# Shaping a nanobody against a DUF2384 domain-containing protein

A tryptophan sat on a helix at the chosen site, with leucines and a valine for company and two arginines on the adjoining loop. It belonged to the target, a DUF2384 domain-containing protein from Alphaproteobacteria. The binder was a nanobody, and in each round a script made one or more replacements in the running best. Every structure and every verdict on binding here came from computation, with no experiment behind it.

Target sequence: MSAAKSVAAAVSGSIDTAQTRDALEIFSEIAEHWGLSTDQQINLLGSPARSTFFKWKKEGGTLPADTQERLSHIYSIYKALEILLPDTSVADGWMKRSNRAFAGESALERALTGLSGVYEVRRYLDAQRG

Starting nanobody: EVQLVESGGGLVQAGGSLRLSCAASGSIEDLNAMGWYRQAPGKQRVVVASILVDGTTSYSNSVKGRFTISRDNAKNTVYLQMNSLKPEDTAVYYCWLVLVELDQYWGQGTQVTVSS

Computed backbone of the complex, before any changes:
Amino acid sequence: MSAAKSVAAAVSGSIDTAQTRDALEIFSEIAEHWGLSTDQQINLLGSPARSTFFKWKKEGGTLPADTQERLSHIYSIYKALEILLPDTSVADGWMKRSNRAFAGESALERALTGLSGVYEVRRYLDAQRG
Amino acid sequence: EVQLVESGGGLVQAGGSLRLSCAASGSIEDLNAMGWYRQAPGKQRVVVASILVDGTTSYSNSVKGRFTISRDNAKNTVYLQMNSLKPEDTAVYYCWLVLVELDQYWGQGTQVTVSS
């Protein structure tokens, strides 16, 4: 199932237990594409306890509002990269590339600083799309 | 501004080989990737092969094992070695370059025609 289709469902608002598992499954696919460690994945989701992170993936549950917002931005970042860079290998690699727009940090490094960093990366990509 | 110039296209019989070259010039400060796309008559432009600045390569399934992309970092030149050519490979081949800031540049294209 394409990430774009599931992203639309996640952005529609409230997330129940089944939607939480679907959202985390999509996030895990994105994380695989970007080569993220478990610690990086936890950070991007708002630094839940490791047990909570794995519980969400296995059983679902209610995601905090902060985590839902983070997922929305992460999905938007992934979608924007697929649109801007038609070569998947190049699109997946961009998150770790050192970038002058982020003062020499990668977009991933910026996103790991917190929710504002995640939003900054999303806004940067949105500006490239016009 | 970045300019890309392709060379090496031509007419070749099925089973034959060609080597494409693409020389990049201009302001190339934050290179992310270079690659080759192709466009057959009446079809959309599709990726053939790409090479990232770190040397990682990627190939479309239709060309794996037959084509090899390589890059001369000192000359900002990318190559596509095309072996075991098939009539289905007939297309205009475009060099492509993308910067980390996401600016993208395209060459004018070089025709490759594979006759049976």

Residues are numbered sequentially along each chain, without an antibody numbering scheme. In the starting model, the nanobody's CDR3 loop covered the hydrophobic part of the site, with its L102 against target L85, W94 and Q128. Polar contacts lay around this patch: binder E29 and D30 paired with target R100, binder N32 and D54 engaged target R97, and binder S50 hydrogen-bonded to target D87.

Round 1. D30L+N32A+S50P came out far behind the starting design in the prediction. Together the replacements removed three polar side chains: D30 had formed a salt bridge with target R100, while N32 and S50 had hydrogen-bonded to target R97 and D87. The variant could not be placed reliably on the target. Proline may also have strained the start of CDR2, but no single replacement could be blamed.

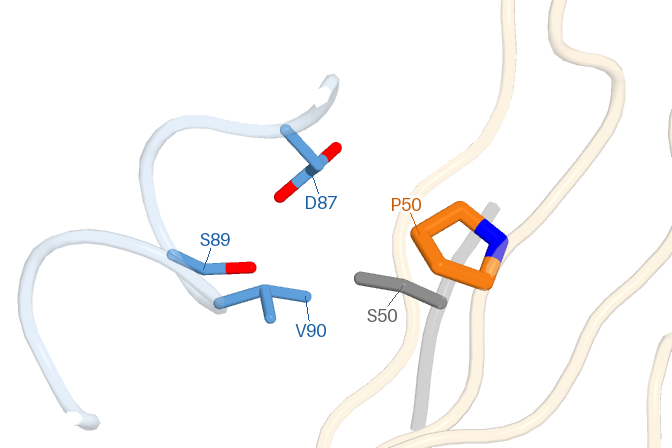
S50P near target D87, S89 and V90, with the old side chain in gray, the new one in orange and target residues in blue. These views use one predicted model apiece and draw its polar contacts as dashes; a bond that most other predictions lack is treated as absent in the text.

Round 2. V100N+L102I, both in CDR3, was predicted to bind much more weakly. Binder V100 had rested against target R97 and N99 and hydrogen-bonded through its backbone to target W94, which L102 also touched. The pair made one position polar and moved a side-chain branch at the other. With no dependable model of the complex, the contacts could not explain the loss.

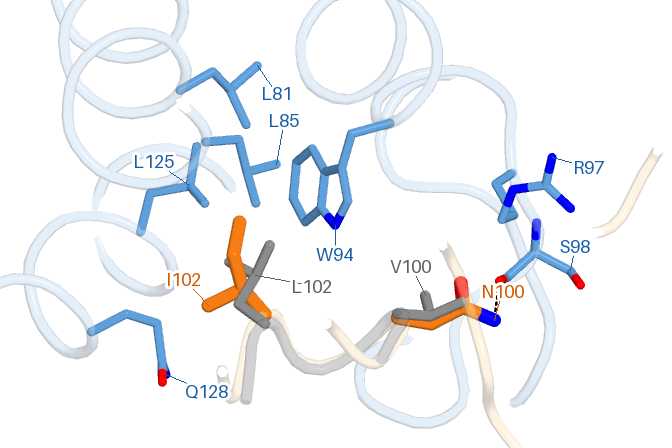
L102I and V100N among target residues including L85, W94, R97 and Q128.

Round 3. With N32Y+L102I, predicted affinity increased, and the variant became the running best. In CDR1, N32 had offered a hydrogen bond to target R97. Tyrosine instead lay against target V90, W94 and R97 and hydrogen-bonded to the backbone of V90, G93 and W94, a natural role for a ring tipped with a hydroxyl. Binder I102 kept the leucine's partners and added target L84 and L125. Both positions appeared to fit more fully, though this round could not divide the credit.

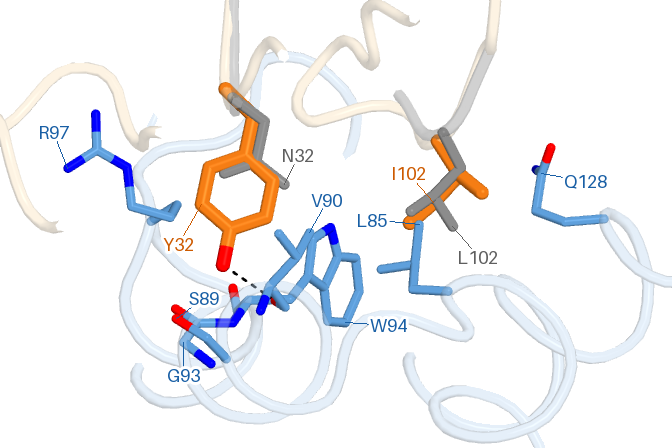
L102I and N32Y with target residues including L85, V90, G93, W94 and R97.

Round 4. The predicted effect of D30E+I102E was strongly negative. Position 30 kept the negative charge that had paired with target R100, on a longer side chain. Position 102, however, traded a hydrocarbon nestled among the target's leucines and W94 for a carboxylate. No trustworthy binding arrangement emerged. The cost of burying a charge was a plausible cause, although I102E was not tested alone.

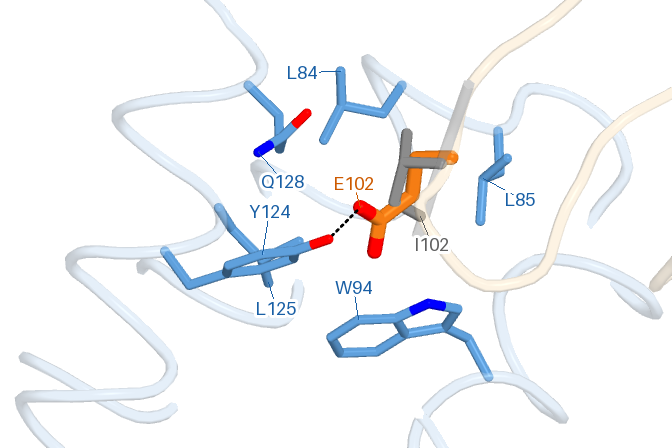
I102E beside target L84, L85, W94, Y124, L125 and Q128.

Round 5. W96Y left predicted binding essentially unchanged and was not kept. The CDR3 tryptophan had leaned on target V90, whereas tyrosine leaned on target P86, and binder Y32 lost its hydrogen bond to the backbone of target G93. The smaller aromatic ring seemed to exchange one nonpolar contact for another of similar worth.

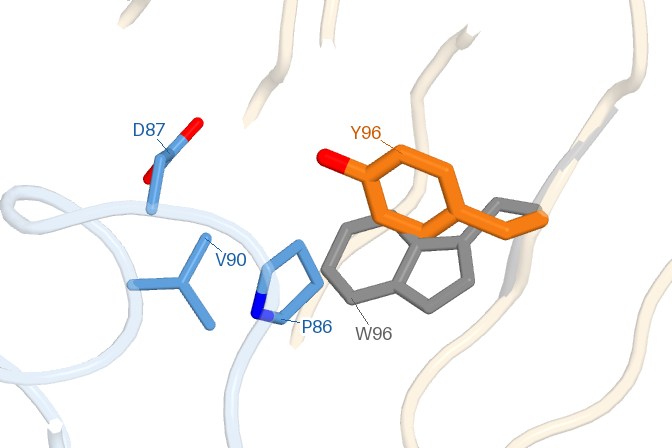
W96Y next to target P86, D87 and V90.

Round 6. A33P+S58D was predicted to diminish binding sharply. Binder A33 had sat against target V90, and S58 had only grazed target D87 and S89. The variant had no convincing position on the target, so explanations remained guesses. Proline could have distorted the backbone beside binder Y32, and the new aspartate could have been repelled by target D87.

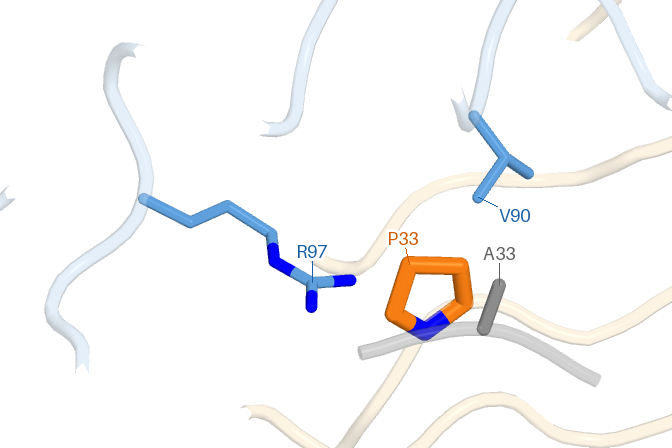
A33P with target V90 and R97.

Round 7. Predicted affinity decreased with E101K. In the running best, this CDR3 glutamate formed a salt bridge with target R100 and a hydrogen bond from its own backbone to target Y124. Lysine kept neither and merely brushed target Y124 and Q128. A positive charge probably suited the neighborhood of the arginine poorly, and a new contact between binder Y37 and target P86 did not make up the difference.

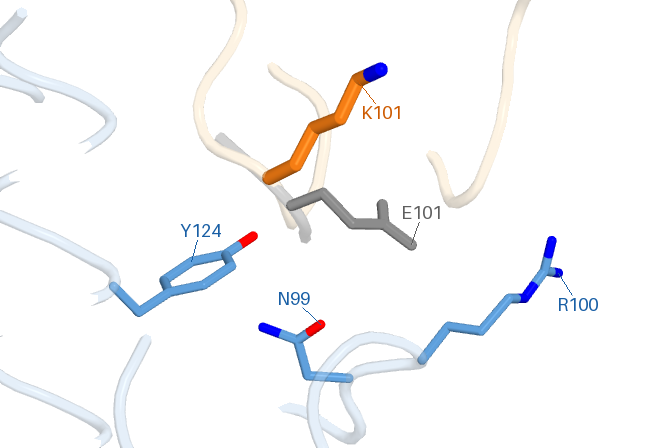
E101K near target N99, R100 and Y124.

Round 8. Y32I+A33G+V100I fell far behind the running best in the prediction. Isoleucine at 32 had no hydroxyl to offer the target's helix backbone, and glycine at 33 lacked the methyl group that had met target V90. Isoleucine at 100 added bulk beside target N99. Any of these might have mattered, and the modelled complex was too uncertain to tell them apart.

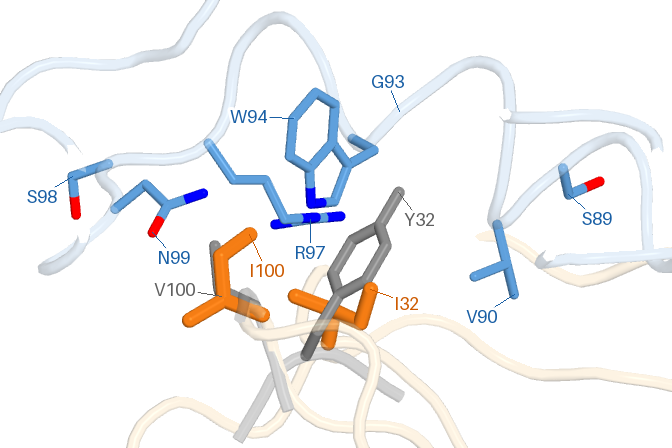
Y32I and V100I with target residues including V90, G93, W94, R97 and N99.

Round 9. Y32Q, made alone, was predicted to bind much more weakly. Glutamine still touched target V90 and R97, but it lost the contact with W94 and the hydrogen bonds to the target backbone. Other contacts vanished too: binder A33 with target V90, binder V47 with target D87, and binder I102 with target Q128. This suggested that the tyrosine helped seat the whole nanobody in a way that a flexible polar side chain could not.

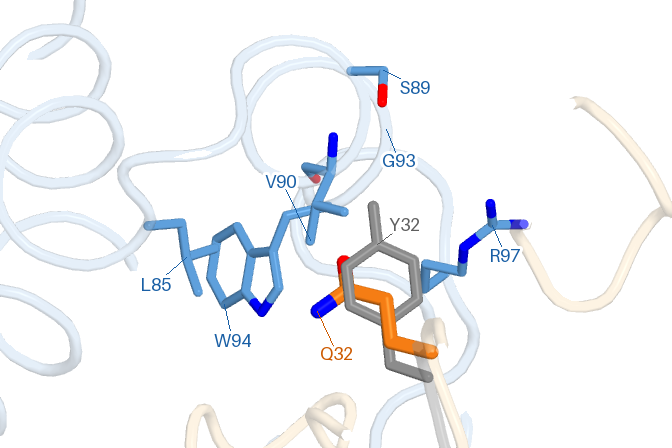
Y32Q alongside target L85, S89, V90, G93, W94 and R97.

Round 10. For V100N+E101W, the predicted effect was large and negative. Binder N100 kept the backbone hydrogen bond to target N99 and gained a bond to the backbone of target S98, but lost the one to W94. Binder W101 lay against target R100 and Y124 without the former salt bridge, and binder I102 slipped off target L125. The bulky ring may have displaced CDR3, though this round alone could not separate the two replacements.

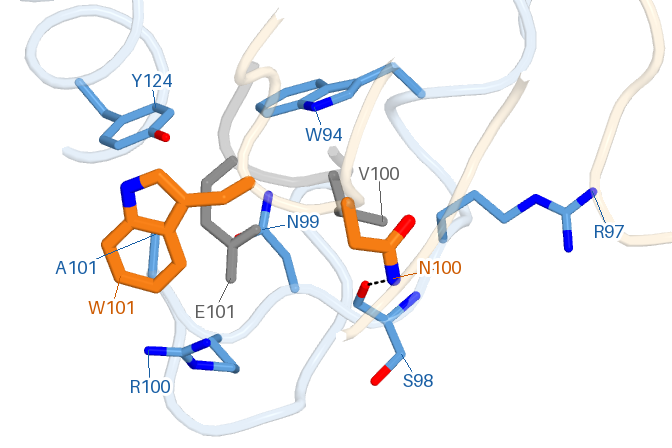
V100N and E101W with target residues including W94, S98, N99, R100 and Y124.

Round 11. Predicted affinity decreased steeply with Y32D+I102G+Q104T. The replacements removed the ring that had lain along the target helix, the side chain that had filled the leucine patch, and the glutamine that had reached the backbone of target L84. No credible complex was found. Losing so much nonpolar surface around target W94 was a likely reason.

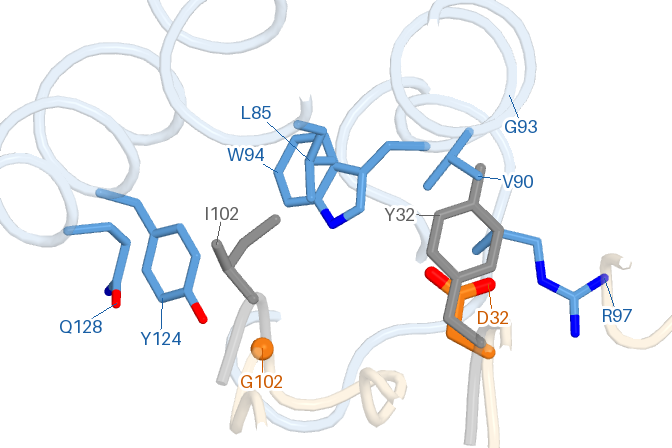
I102G and Y32D, with the variant laid onto the earlier design's pose, near target residues including L85, V90, W94 and R97.

Round 12. E29F+V100D was predicted to diminish binding greatly. Binder E29 had formed a salt bridge with target R100, but phenylalanine found no lasting partner. Binder D100 gave up the backbone hydrogen bonds to target W94 and N99 and paired with target R129, with the nanobody now sitting differently. The new salt bridge thus belonged to another arrangement and was no addition to the existing interface.

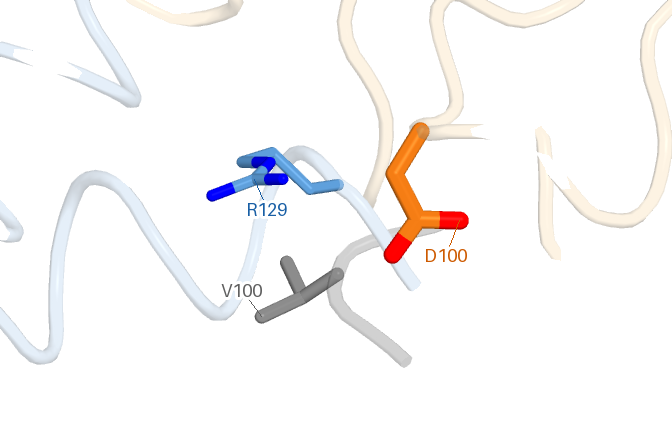
V100D and target R129, with the old binder laid onto the new pose.

Round 13. In the prediction, Y32F+L52F+V98W came out far behind. Phenylalanine at 32 kept the ring but lacked the hydroxyl for bonding to the target backbone. The other replacements put large rings where binder L52 had skimmed target S89 and V90 and binder V98 had met target L85. The variant could not be docked with confidence, leaving both the missing hydroxyl and crowding as possible causes.

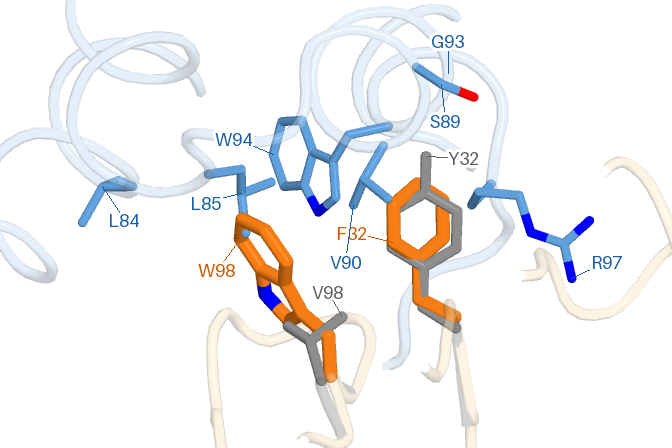
Y32F and V98W, with the variant laid onto the earlier design's pose, near target residues including L85, V90, G93 and W94.

Round 14. V100N by itself was predicted to bind more tightly and joined the running best. Asparagine preserved the valine's backbone hydrogen bonds to target W94 and N99, and added bonds to target R97 and the backbone of S98. Binder E101 gained a bond to the backbone of target R100, while binder Y32 lost its bond to target G93. A small amide apparently suited this polar loop, given the right neighbors. The design differed from that of round 2 only in having Y32, and from that of round 10 only in keeping E101, which pointed to the value of the tyrosine and the cost of the tryptophan.

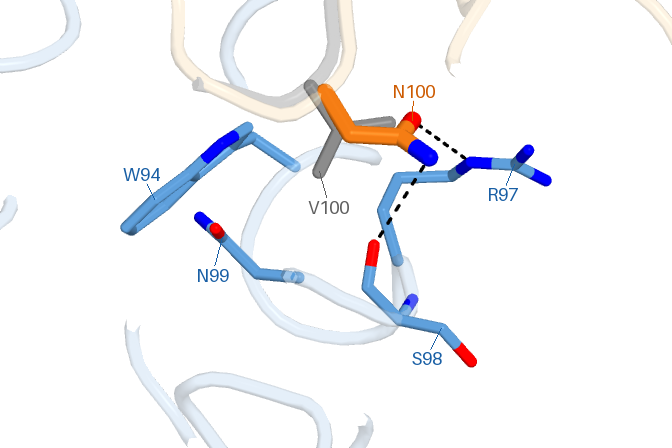
V100N beside target W94, R97, S98 and N99.

Round 15. S58N+E101Q+Q104T finished about level in the prediction, so the running best stayed as it was. Binder N58 gained a hydrogen bond to target S89, and binder Y37 and W96 picked up contacts with target P86. On the other side, binder Q101 lost the glutamate's links to target R100, and the shorter T104 lost the bond to the backbone of target L84. Gains and losses appeared to cancel.

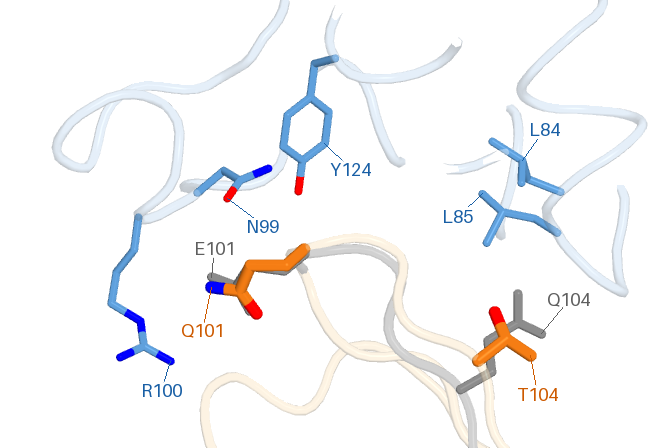
E101Q and Q104T with target L84, L85, N99, R100 and Y124.

Round 16. Q104D had a negative predicted effect. The glutamine had hydrogen-bonded to the backbone of target L84 and rested on L85, while aspartate made no persistent contact. Binder E101 also lost its bond to the backbone of target R100. Short, charged and unable to donate a hydrogen bond, the aspartate side chain was probably a poor match for the edge of the leucine patch.

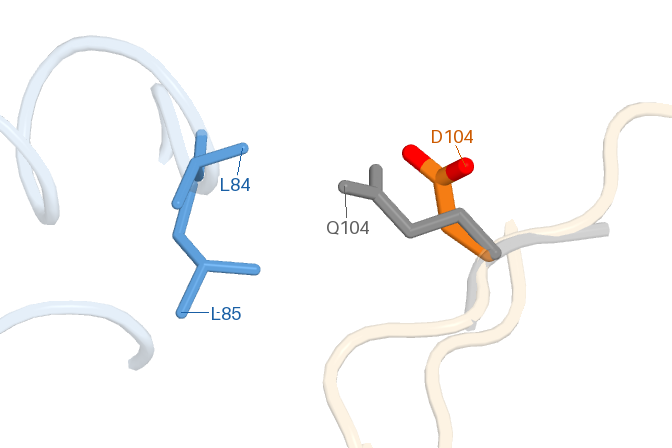
Q104D next to target L84 and L85.

Round 17. With E101Y, the nanobody was predicted to bind far more weakly. The glutamate's bonds to target R100 and Y124 disappeared, and the tyrosine settled against target W94 and N99, bonding to the backbone of S98. Fresh contacts from binder Y37 and W96 to target D87, and from binder S58 to target S89, did not compensate. As with tryptophan, a large ring here seemed to rearrange the interface at a net cost.

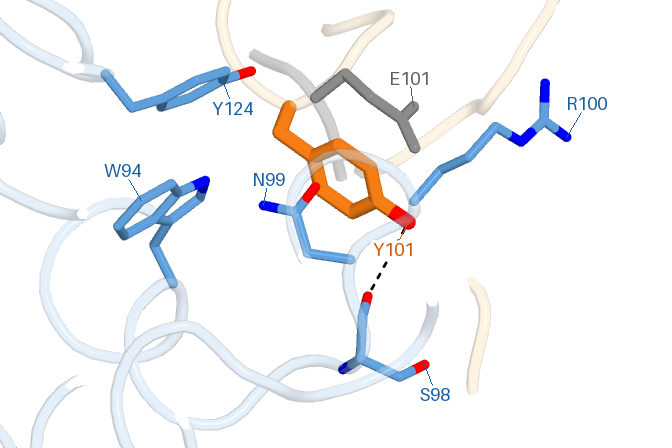
E101Y among target W94, S98, N99, R100 and Y124.

Round 18. L99T+E101Q+Q104T was predicted to boost binding and became the running best. Binder Q101 gave up the salt bridge but lay against target N99 and R100, hydrogen-bonded to both, and kept its backbone bond to target Y124. Binder T104 only grazed target L84, while framework residue Y37 engaged target P86 and binder S50 pressed against target D87. Binder position 99 had no stable contact before or after. Round 15 had shared two of these replacements, so the difference lay in adding L99T, omitting S58N, or both. An indirect effect on the shape of CDR3 was possible.

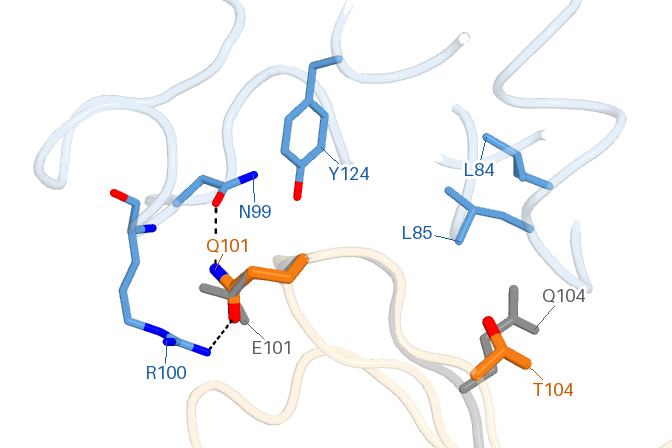
E101Q and Q104T near target L84, L85, N99, R100 and Y124.

The best design overall was that of round 18, carrying N32Y+L99T+V100N+E101Q+L102I+Q104T. It came out far ahead of the start in the prediction, and its interface was modelled with confidence.

Final nanobody: EVQLVESGGGLVQAGGSLRLSCAASGSIEDLYAMGWYRQAPGKQRVVVASILVDGTTSYSNSVKGRFTISRDNAKNTVYLQMNSLKPEDTAVYYCWLVTNQIDTYWGQGTQVTVSS

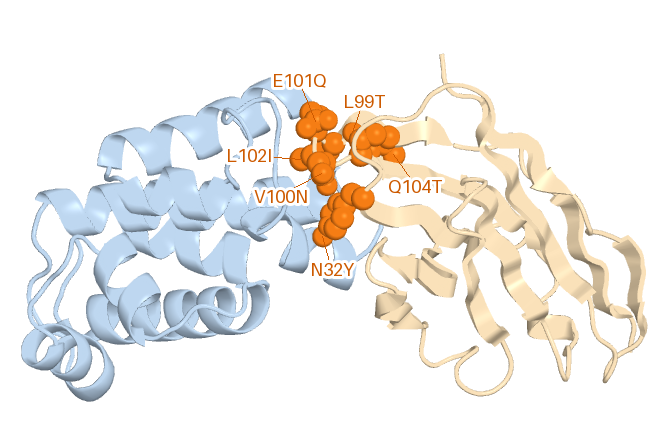
The whole final complex, with the target in pale blue, the binder in pale orange and the side chains that differ from the start as orange spheres.

The predictions favored a binder that held the region around target W94 with two kinds of side chain. Binder position 32 did best with tyrosine, whose ring covered the helix while it hydrogen-bonded to the backbone. Position 102 was well served by a branched hydrophobic residue against target L84, L85 and W94, although isoleucine's advantage over leucine was never isolated. Along the target loop from R97 to R100, the preference was polar: asparagine at binder position 100, provided Y32 was present, and glutamate or glutamine at 101. Supporting contacts came from binder D30 on target R100, binder A33, L52 and W96 on target V90, and binder Y37, V47 and S50 around target P86 and D87.

The predictions disfavored giving up binder Y32, placing lysine or a large ring at 101, and putting aspartate at 104. Prolines at 33 or 50, aspartate at 100, and glutamate or glycine at 102 also fared badly, though only ever alongside other replacements. Extra contacts were no guarantee of better predicted binding, and the favored designs kept both the hydrophobic patch covered and the polar loop hydrogen-bonded.